The site on this bacterial carboxypeptidase regulatory-like domain-containing protein posed a problem of mixed chemistry. Its strands and loops presented hydrophobic side chains beside polar groups and exposed backbone, so a binder had to cover the former without stranding the latter. All structures and outcomes here came from computational prediction, not from experiment.

Target sequence: MKKIYVLLFALVIVAGCEKAQEVVAPEKGTISGTVTNNNTPVTGVFVLLLKQNSIESEQPLANASVTNDQGKYKILMVEPSSYYVAAIKDENSNLLYNPGTDLLGWYGHEEHGVIIPDLVTVFKGQNVTGIDITKLL

Starting 94-residue minibinder: NIKRIAIKFIIFLNIFLQNSDFSPKLEEELEKIFSQILKGLEEEDDSSLKKKFKKLVRIFSKYLDEEEGDDDDDDEEEFEFTIGGYTFKIKIIQ

Co-folded model of the target and the binder:
């Protein structure tokens, strides 16, 4: 009787999975979205996860990725936490440049033509999509 | 300087893991190194980071061994590769 209950319990867990037979629940999440400027996808934009809504702080970078040719990005292995998401366009092409001005944008909501940065919360194993940055200034 | 190198490896790993097919064993190993680099960056543990950079470069070199040129006489190990339309240059400082 004990062994029968254990088998039924295991079957219930497996039946709770909607898709493939991947039994391992990942501890990390992902964040994905697009970067556009004036409705045009922007390639080669660094997308940063930050714990504060300031690029000038000396806080550790939590994670980062870069946009592809379609202005899309995905950040893997995101620890469960809350982040601000920033985009930096380096006007130089090889990461070693000393540009005069970088462009900066944030994920957030618009108030009176200004983007107010918003927190993105990532739960264990959550894939957060639609984190789009639409202005680089 | 070690912090900047870690950021480059994090960006590289994000692109590499998304654009390449791996065996489950290799993928698990890369994700472990990724997590350790993220942790090392947060804790500013330069010794741990340097060890993980070397391990990652060896794994990547083995994966792309046929794309390395025959001129490997440099005292500084330096690798250049393109993934997802981005060119990455990794330099190992010993």
């Amino acid at each position: 009787m004990k062994k029968i209950y254990v088998l039924l319990f295991a079957l219930v867990i497996v039946a709770g999975c909607e898709k493939a037979q991947e039994v391992v629940a990942p501890e990390k999440g992902t964040i994905s979205g697009t970067v556009t400027n004036n409705n045009t996808p922007v390639t080669g934009v660094f997308v940063l996860l930050l714990k504060q809504n300031s690029i000038e702080s000396e806080q550790p970078l939590a994670n980062a990725s870069v946009t592809n040719d379609q202005g899309k990005y995905k950040i893997l292995m995101v620890e469960p936490s809350s982040y601000y998401v920033a985009a930096i366009k380096d006007e130089n092409s090889n990461l070693l440049y000393n540009p005069g001005t970088d462009l900066l944008g944030w994920y957030g909501h618009e108030e009176h033509g200004v983007i107010i940065p918003d927190l993105v919360t990532v739960f264990k194993g959550q894939n957060v999509t639609g984190i789009d940055i639409t202005k680089l200034l | 300087n070690i912090k900047r190198i870690a950021i480059k490896f994090i960006i590289f790993l994000n692109i590499f893991l998304q654009n390449s097919d791996f065996s489950p064993k290799l993928e698990e190993e890369l994700e472990k190194i990724f997590s350790q680099i993220l942790k090392g960056l947060e804790e500013e543990d330069d010794s741990s980071l340097k060890k993980k950079f070397k391990k990652l470069v060896r794994i990547f070199s083995k994966y792309l061994d046929e794309e390395e040129g025959d001129d490997d006489d440099d005292d500084e190990e330096e690798f250049e590769f393109t993934i997802g339309g981005y060119t990455f240059k990794i330099k190992i400082i010993q």

Initially, the binder's first helix lay against the target's Phe46, Leu61 and Asn63 to Val66, with binder Asn14 and Gln18 supplying hydrogen bonds. Its second helix reached target Leu61, Asn63, Leu76 and Met77. Each mutant was made from, and compared with, the best binder so far, called the parent sequence.

## Mutant 1

The p.Phe34Leu/p.Ser35Leu/p.Tyr86Asn mutant ranked level with the parent sequence. In the second helix, Leu34 kept target Met77 but lost Leu76, while Leu35 settled against target Lys28 and Met77. In the second strand, Asn86 gave up the tyrosine's packing and its hydrogen bond to the backbone of target Thr67. The binder shifted, and gains and losses may have cancelled.

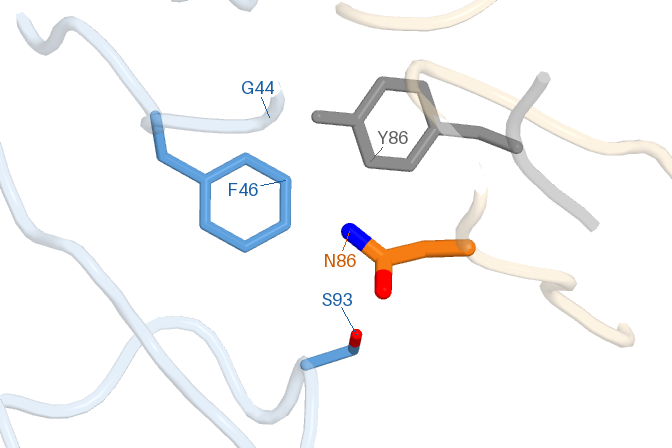
Binder p.Tyr86Asn near target Gly44, Phe46 and Ser93, with the old binder laid onto the new pose (old side chain gray, new orange, target blue). These views use one predicted model apiece and draw its polar contacts as dashes; the text follows the consensus of the predictions, so the two can differ.

## Mutant 2

With p.Phe34Met/p.Leu38Met/p.Glu42Asp, all in the second helix, the design was predicted to bind worse. Met34 lost target Leu76, Met38 still met target Asn63, and Asp42 formed a salt bridge with target Lys51. That charge pair evidently did not compensate, perhaps because flexible methionines seated the shifted helix less firmly.

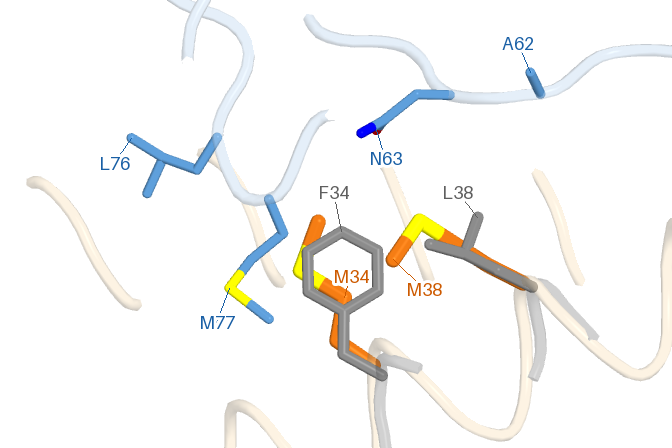
Binder p.Phe34Met/p.Leu38Met with target Ala62, Asn63, Leu76 and Met77.

## Mutant 3

The combination p.Ile7Met/p.Asn14Arg/p.Tyr86Lys ranked far worse, and the model could not place it reliably. Binder Asn14 had hydrogen-bonded to target Asn63 and the backbone of Ala64 and Leu76, an arrangement that a long, charged arginine would probably struggle to reproduce. Binder Ile7, which had rested on target Leu61, and Tyr86 changed too, leaving the cause uncertain.

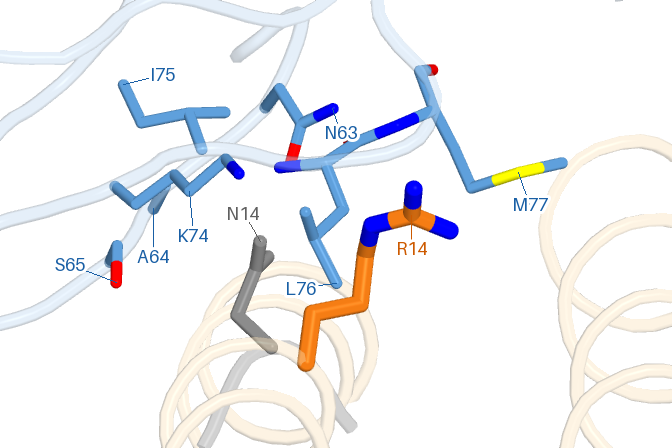
Binder p.Asn14Arg laid onto the parent pose, beside target Asn63, Ala64 and Leu76.

## Mutant 4

A much weaker binder was expected from p.Ile10Thr/p.Leu17Phe/p.Glu31Asp, which yielded no dependable complex. Binder Ile10 had packed against target Asn63 and Ala64, Leu17 against Leu76, and Glu31 against Met77. Threonine offered less nonpolar surface, phenylalanine needed more room and aspartate had less reach, so any of them could have contributed.

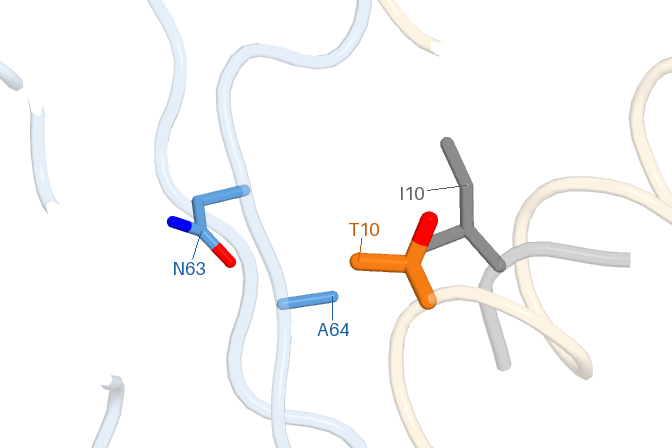
Binder p.Ile10Thr beside target Asn63 and Ala64.

## Mutant 5

The substitutions p.Phe34Leu/p.Ser48Leu/p.Phe60Met were predicted to stabilize the complex and were carried forward. The contacts did not explain why: Leu34 retained only target Met77, and positions 48 and 60, in the third helix, had no persistent target contact before or after. Leucine favors helices more than serine does, so the benefit may have lain in the binder's own fold.

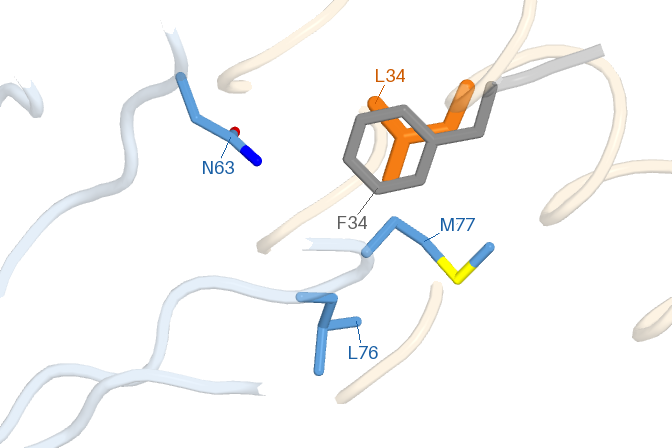
Binder p.Phe34Leu with target Asn63, Leu76 and Met77.

## Mutant 6

Introducing p.Ile7Leu/p.Glu31Asn/p.Leu38Phe was predicted to destabilize the complex severely. No trustworthy pose emerged. Binder Ile7 had contacted target Leu61, Glu31 had only brushed Met77, and Leu38 had fitted against Asn63. A rigid ring at position 38 may have been hard to accommodate, although its effect was not isolated.

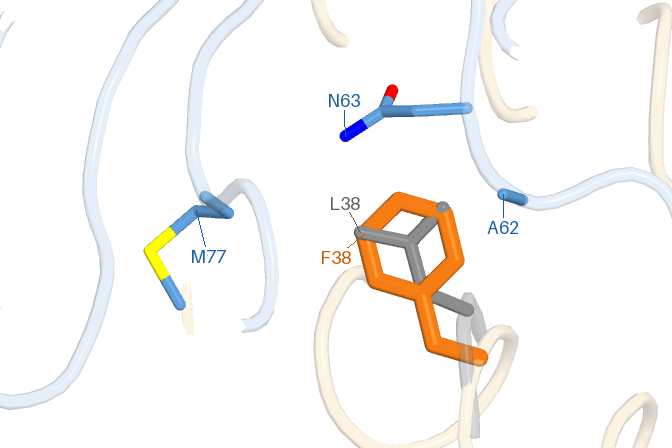
Binder p.Leu38Phe near target Ala62, Asn63 and Met77.

## Mutant 7

The first-helix mutant p.Arg4Thr/p.Lys8Asn/p.Asn14Arg ranked far below the parent sequence and could not be docked with confidence. Binder Arg4 had grazed target Leu96, and Lys8 had lain against Leu95; both replacements were shorter. Arginine at 14 had now accompanied a large loss twice, strengthening the inference that this polar site suited a neutral amide.

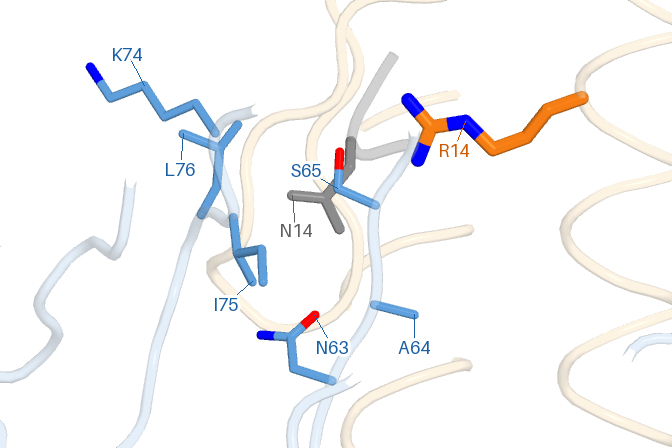
Binder p.Asn14Arg laid onto the parent pose, among target Asn63 to Ser65 and Lys74 to Leu76.

## Mutant 8

For p.Ile11Thr/p.Leu34Phe/p.Leu38Pro, predicted binding was much worse. In a shifted pose, Thr11 still touched target Phe46 but lost Ala64, and brought a hydroxyl to a largely nonpolar patch. Phe34 reached target Asn63 and Met77, whereas Pro38 lost its hold on Asn63. Proline lacks a backbone amide hydrogen and may also have distorted the second helix.

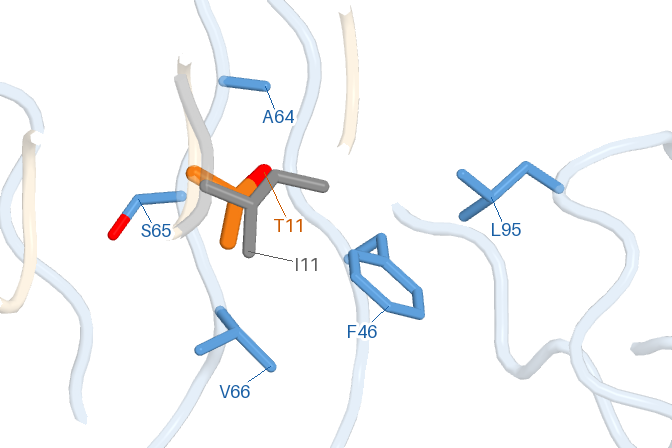
Binder p.Ile11Thr with target Phe46, Ala64, Ser65 and Val66.

## Mutant 9

The p.Asn14Gln/p.Glu44Lys/p.Tyr86Asn mutant was expected to be a stronger binder and became the parent sequence. Gln14, one methylene longer than asparagine, preserved the hydrogen bonds to target Asn63 and the backbone of Ala64 and Leu76 while adding packing against Ile75 and Leu76.

The charge reversal at loop position 44 created a salt bridge with target Glu58. Asn86 hydrogen-bonded to target Ser93, whereas the tyrosine had no longer held a stable contact. As the pose shifted, binder Ile83 and Phe88 also met target Val66 and Phe46, respectively. All three substitutions gained interactions, so none could take sole credit.

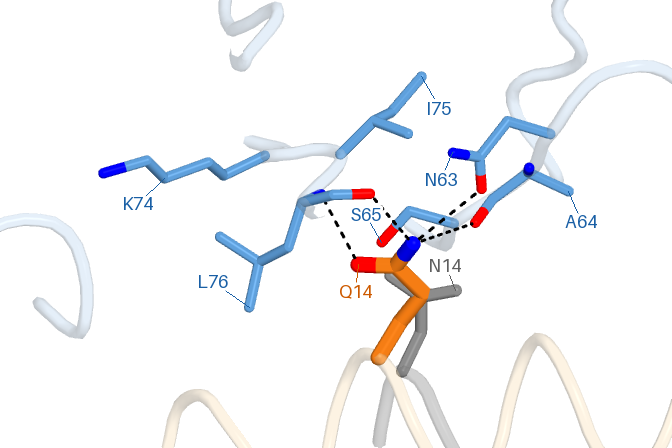
Binder p.Asn14Gln with target Asn63, Ala64, Ile75 and Leu76, the old binder laid onto the new pose.

## Mutant 10

With p.Ile11Lys/p.Leu38Pro/p.Glu66Leu, the design ranked far worse and its placement became uncertain. Binder Ile11 had covered target Phe46, Ala64, Ser65 and Val66, where a buried lysine charge would probably be costly. Proline again replaced the leucine facing target Asn63. Binder Glu66, in a loop, had made no lasting contact.

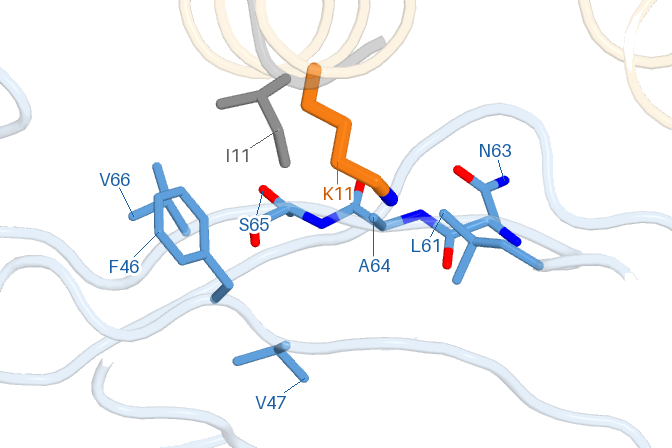
Binder p.Ile11Lys laid onto the parent pose, near target Phe46, Ala64 and Val66.

## Mutant 11

The set p.Ile15Trp/p.Glu27His/p.Glu31Ile was predicted to bind far worse, with no convincing pose. Binder Ile15 had nestled against target Ile13 and Val66, a space that tryptophan may have overfilled. The second helix also lost Glu27, which had skimmed target Glu22, and Glu31, which had leaned on Met77.

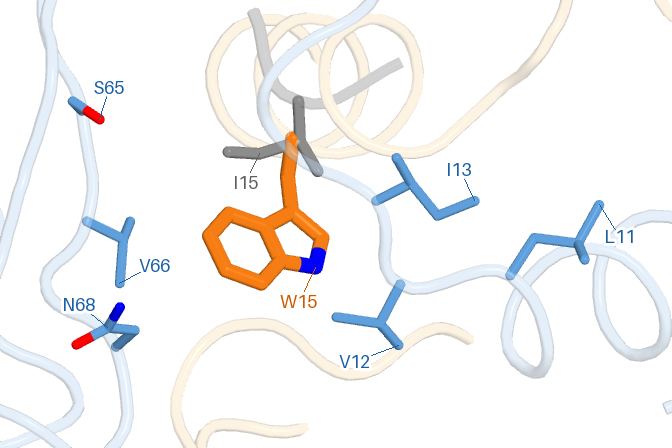
Binder p.Ile15Trp near target Val12, Ile13 and Val66.

## Mutant 12

Predicted binding was essentially unchanged by p.Phe16Tyr/p.Glu76Gln/p.Ile83Trp. Neither Tyr16 nor Gln76 engaged the target. In the first strand, Trp83 kept target Val66 and exchanged Ile13 for Asn68 as the binder moved. This position apparently had room for a large ring but no evident need for one.

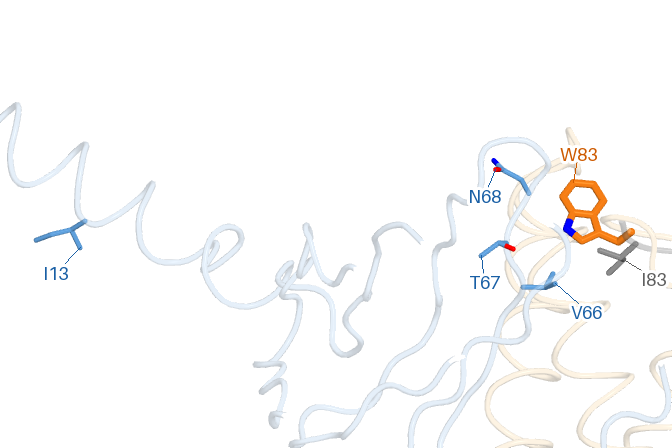
Binder p.Ile83Trp with target Ile13, Val66 and Asn68.

## Mutant 13

The p.Gln14Val/p.Leu64Asp/p.Asp71Gly mutant was expected to be a far weaker binder, and no reliable arrangement was found. Valine's side chain could not replace the hydrogen bonds from binder Gln14 to target Asn63, Ala64 and Leu76. Positions 64 and 71 had made little or no target contact, though aspartate and glycine there could have disturbed the fold.

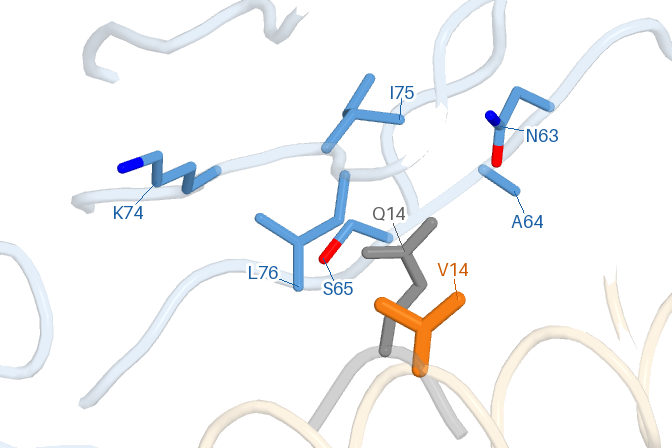
Binder p.Gln14Val laid onto the parent pose, beside target Asn63, Ala64 and Leu76.

## Mutant 14

After p.Lys3Gln/p.Glu77Val/p.Glu78Pro, the ranking stayed about the same. Binder Lys3 had only glanced against target Gln59, and the first-strand glutamates against the target's N-terminal residues. These marginal contacts disappeared, suggesting that they had contributed little.

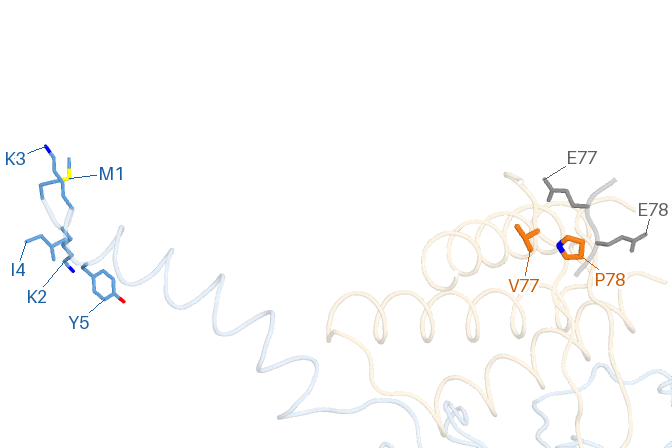
Binder p.Glu77Val/p.Glu78Pro near target Met1 to Tyr5.

## Mutant 15

The substitutions p.Phe12Val/p.Phe16Trp/p.Asn86Leu left the predicted stability much as it was. First-helix positions 12 and 16 remained out of steady contact. Leu86 traded the hydrogen bond to target Ser93 for packing on Val66, which binder Ile83 relinquished. That hydrogen bond therefore seemed replaceable.

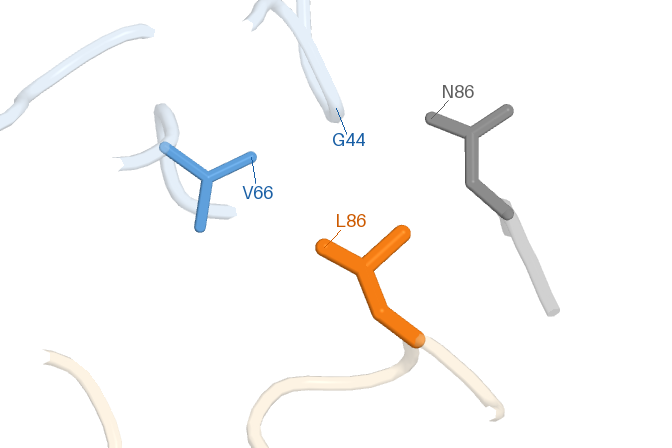
Binder p.Asn86Leu with target Gly44 and Val66, the old binder laid onto the new pose.

## Mutant 16

A large fall in ranking followed p.Leu38Phe/p.Asp71Gln/p.Glu76Leu. Phe38 still touched target Asn63, but the binder moved: Ile11 and Gln14 lost their packing and backbone hydrogen bond, respectively, to target Ala64, and Leu41 left target Leu61. Since loop positions 71 and 76 had scarcely engaged the target, the likeliest inference was that the ring displaced its neighbors.

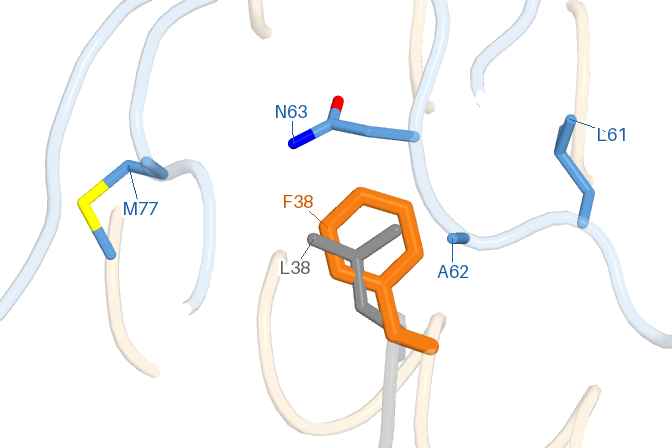
Binder p.Leu38Phe with target Leu61, Ala62, Asn63 and Met77.

## Mutant 17

The p.Glu76Gln/p.Glu78Pro/p.Phe81Val mutant ranked alongside the parent sequence. These loop and first-strand positions lost only faint contacts with the target's N-terminal segment. In the shifted pose, binder Asn86 also lost its hydrogen bond to target Ser93, again without apparent cost.

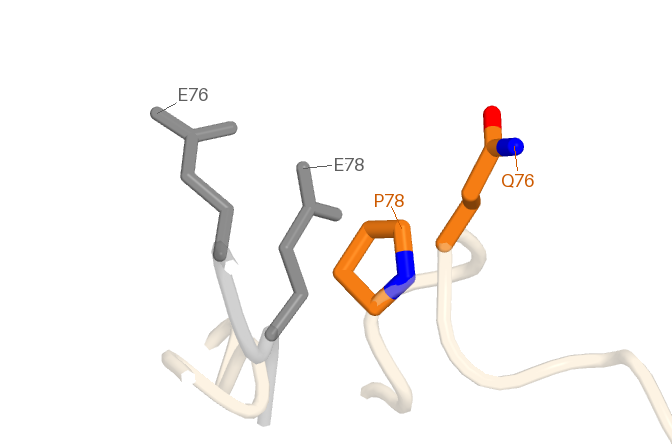
Binder p.Glu76Gln/p.Glu78Pro, with the old binder laid onto the new pose and no target residue close enough to draw.

Mutant 9 remained the best design overall. It carried p.Asn14Gln/p.Phe34Leu/p.Glu44Lys/p.Ser48Leu/p.Phe60Met/p.Tyr86Asn, ranked better than the starting binder and had a confidently predicted interface.

Final sequence: NIKRIAIKFIIFLQIFLQNSDFSPKLEEELEKILSQILKGLEEKDDSLLKKKFKKLVRIMSKYLDEEEGDDDDDDEEEFEFTIGGNTFKIKIIQ

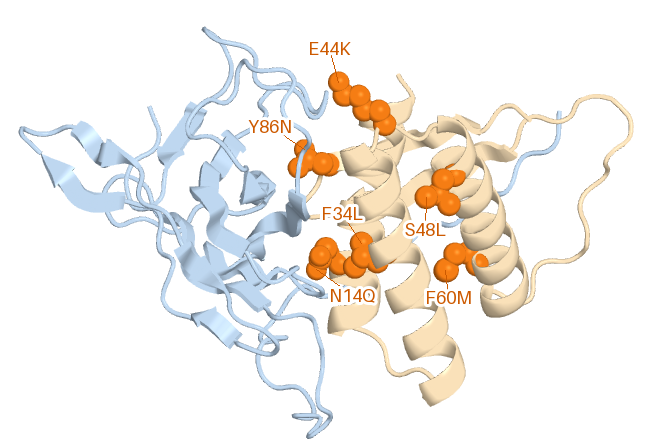
The final complex, with the target pale blue, the binder pale orange and side chains that differ from the start as orange spheres.

Because substitutions always came in groups, the target's preferences were inferred from patterns. The predictions favored a first helix with aliphatic side chains at binder positions 7, 11 and 15, covering target Leu61, Leu95, Phe46, Val66 and Ile13. Beside these, they favored a neutral amide at 14, glutamine in the best design, to hydrogen-bond with target Asn63 and the backbone of Ala64 and Leu76. Binder Gln18, never varied, bonded to the backbone of target Lys74.

On the second helix, the favored design placed leucines at 34, 38 and 41 against target Met77, Asn63 and Leu61, followed by a loop lysine at 44 opposite target Glu58. Binder positions 12, 16, 83 and 86 appeared permissive. The choices to avoid, each seen only in mutants that ranked far worse, were threonine or lysine at 11, arginine or valine at 14, tryptophan at 15, any tested replacement of Glu31, and phenylalanine or proline at 38.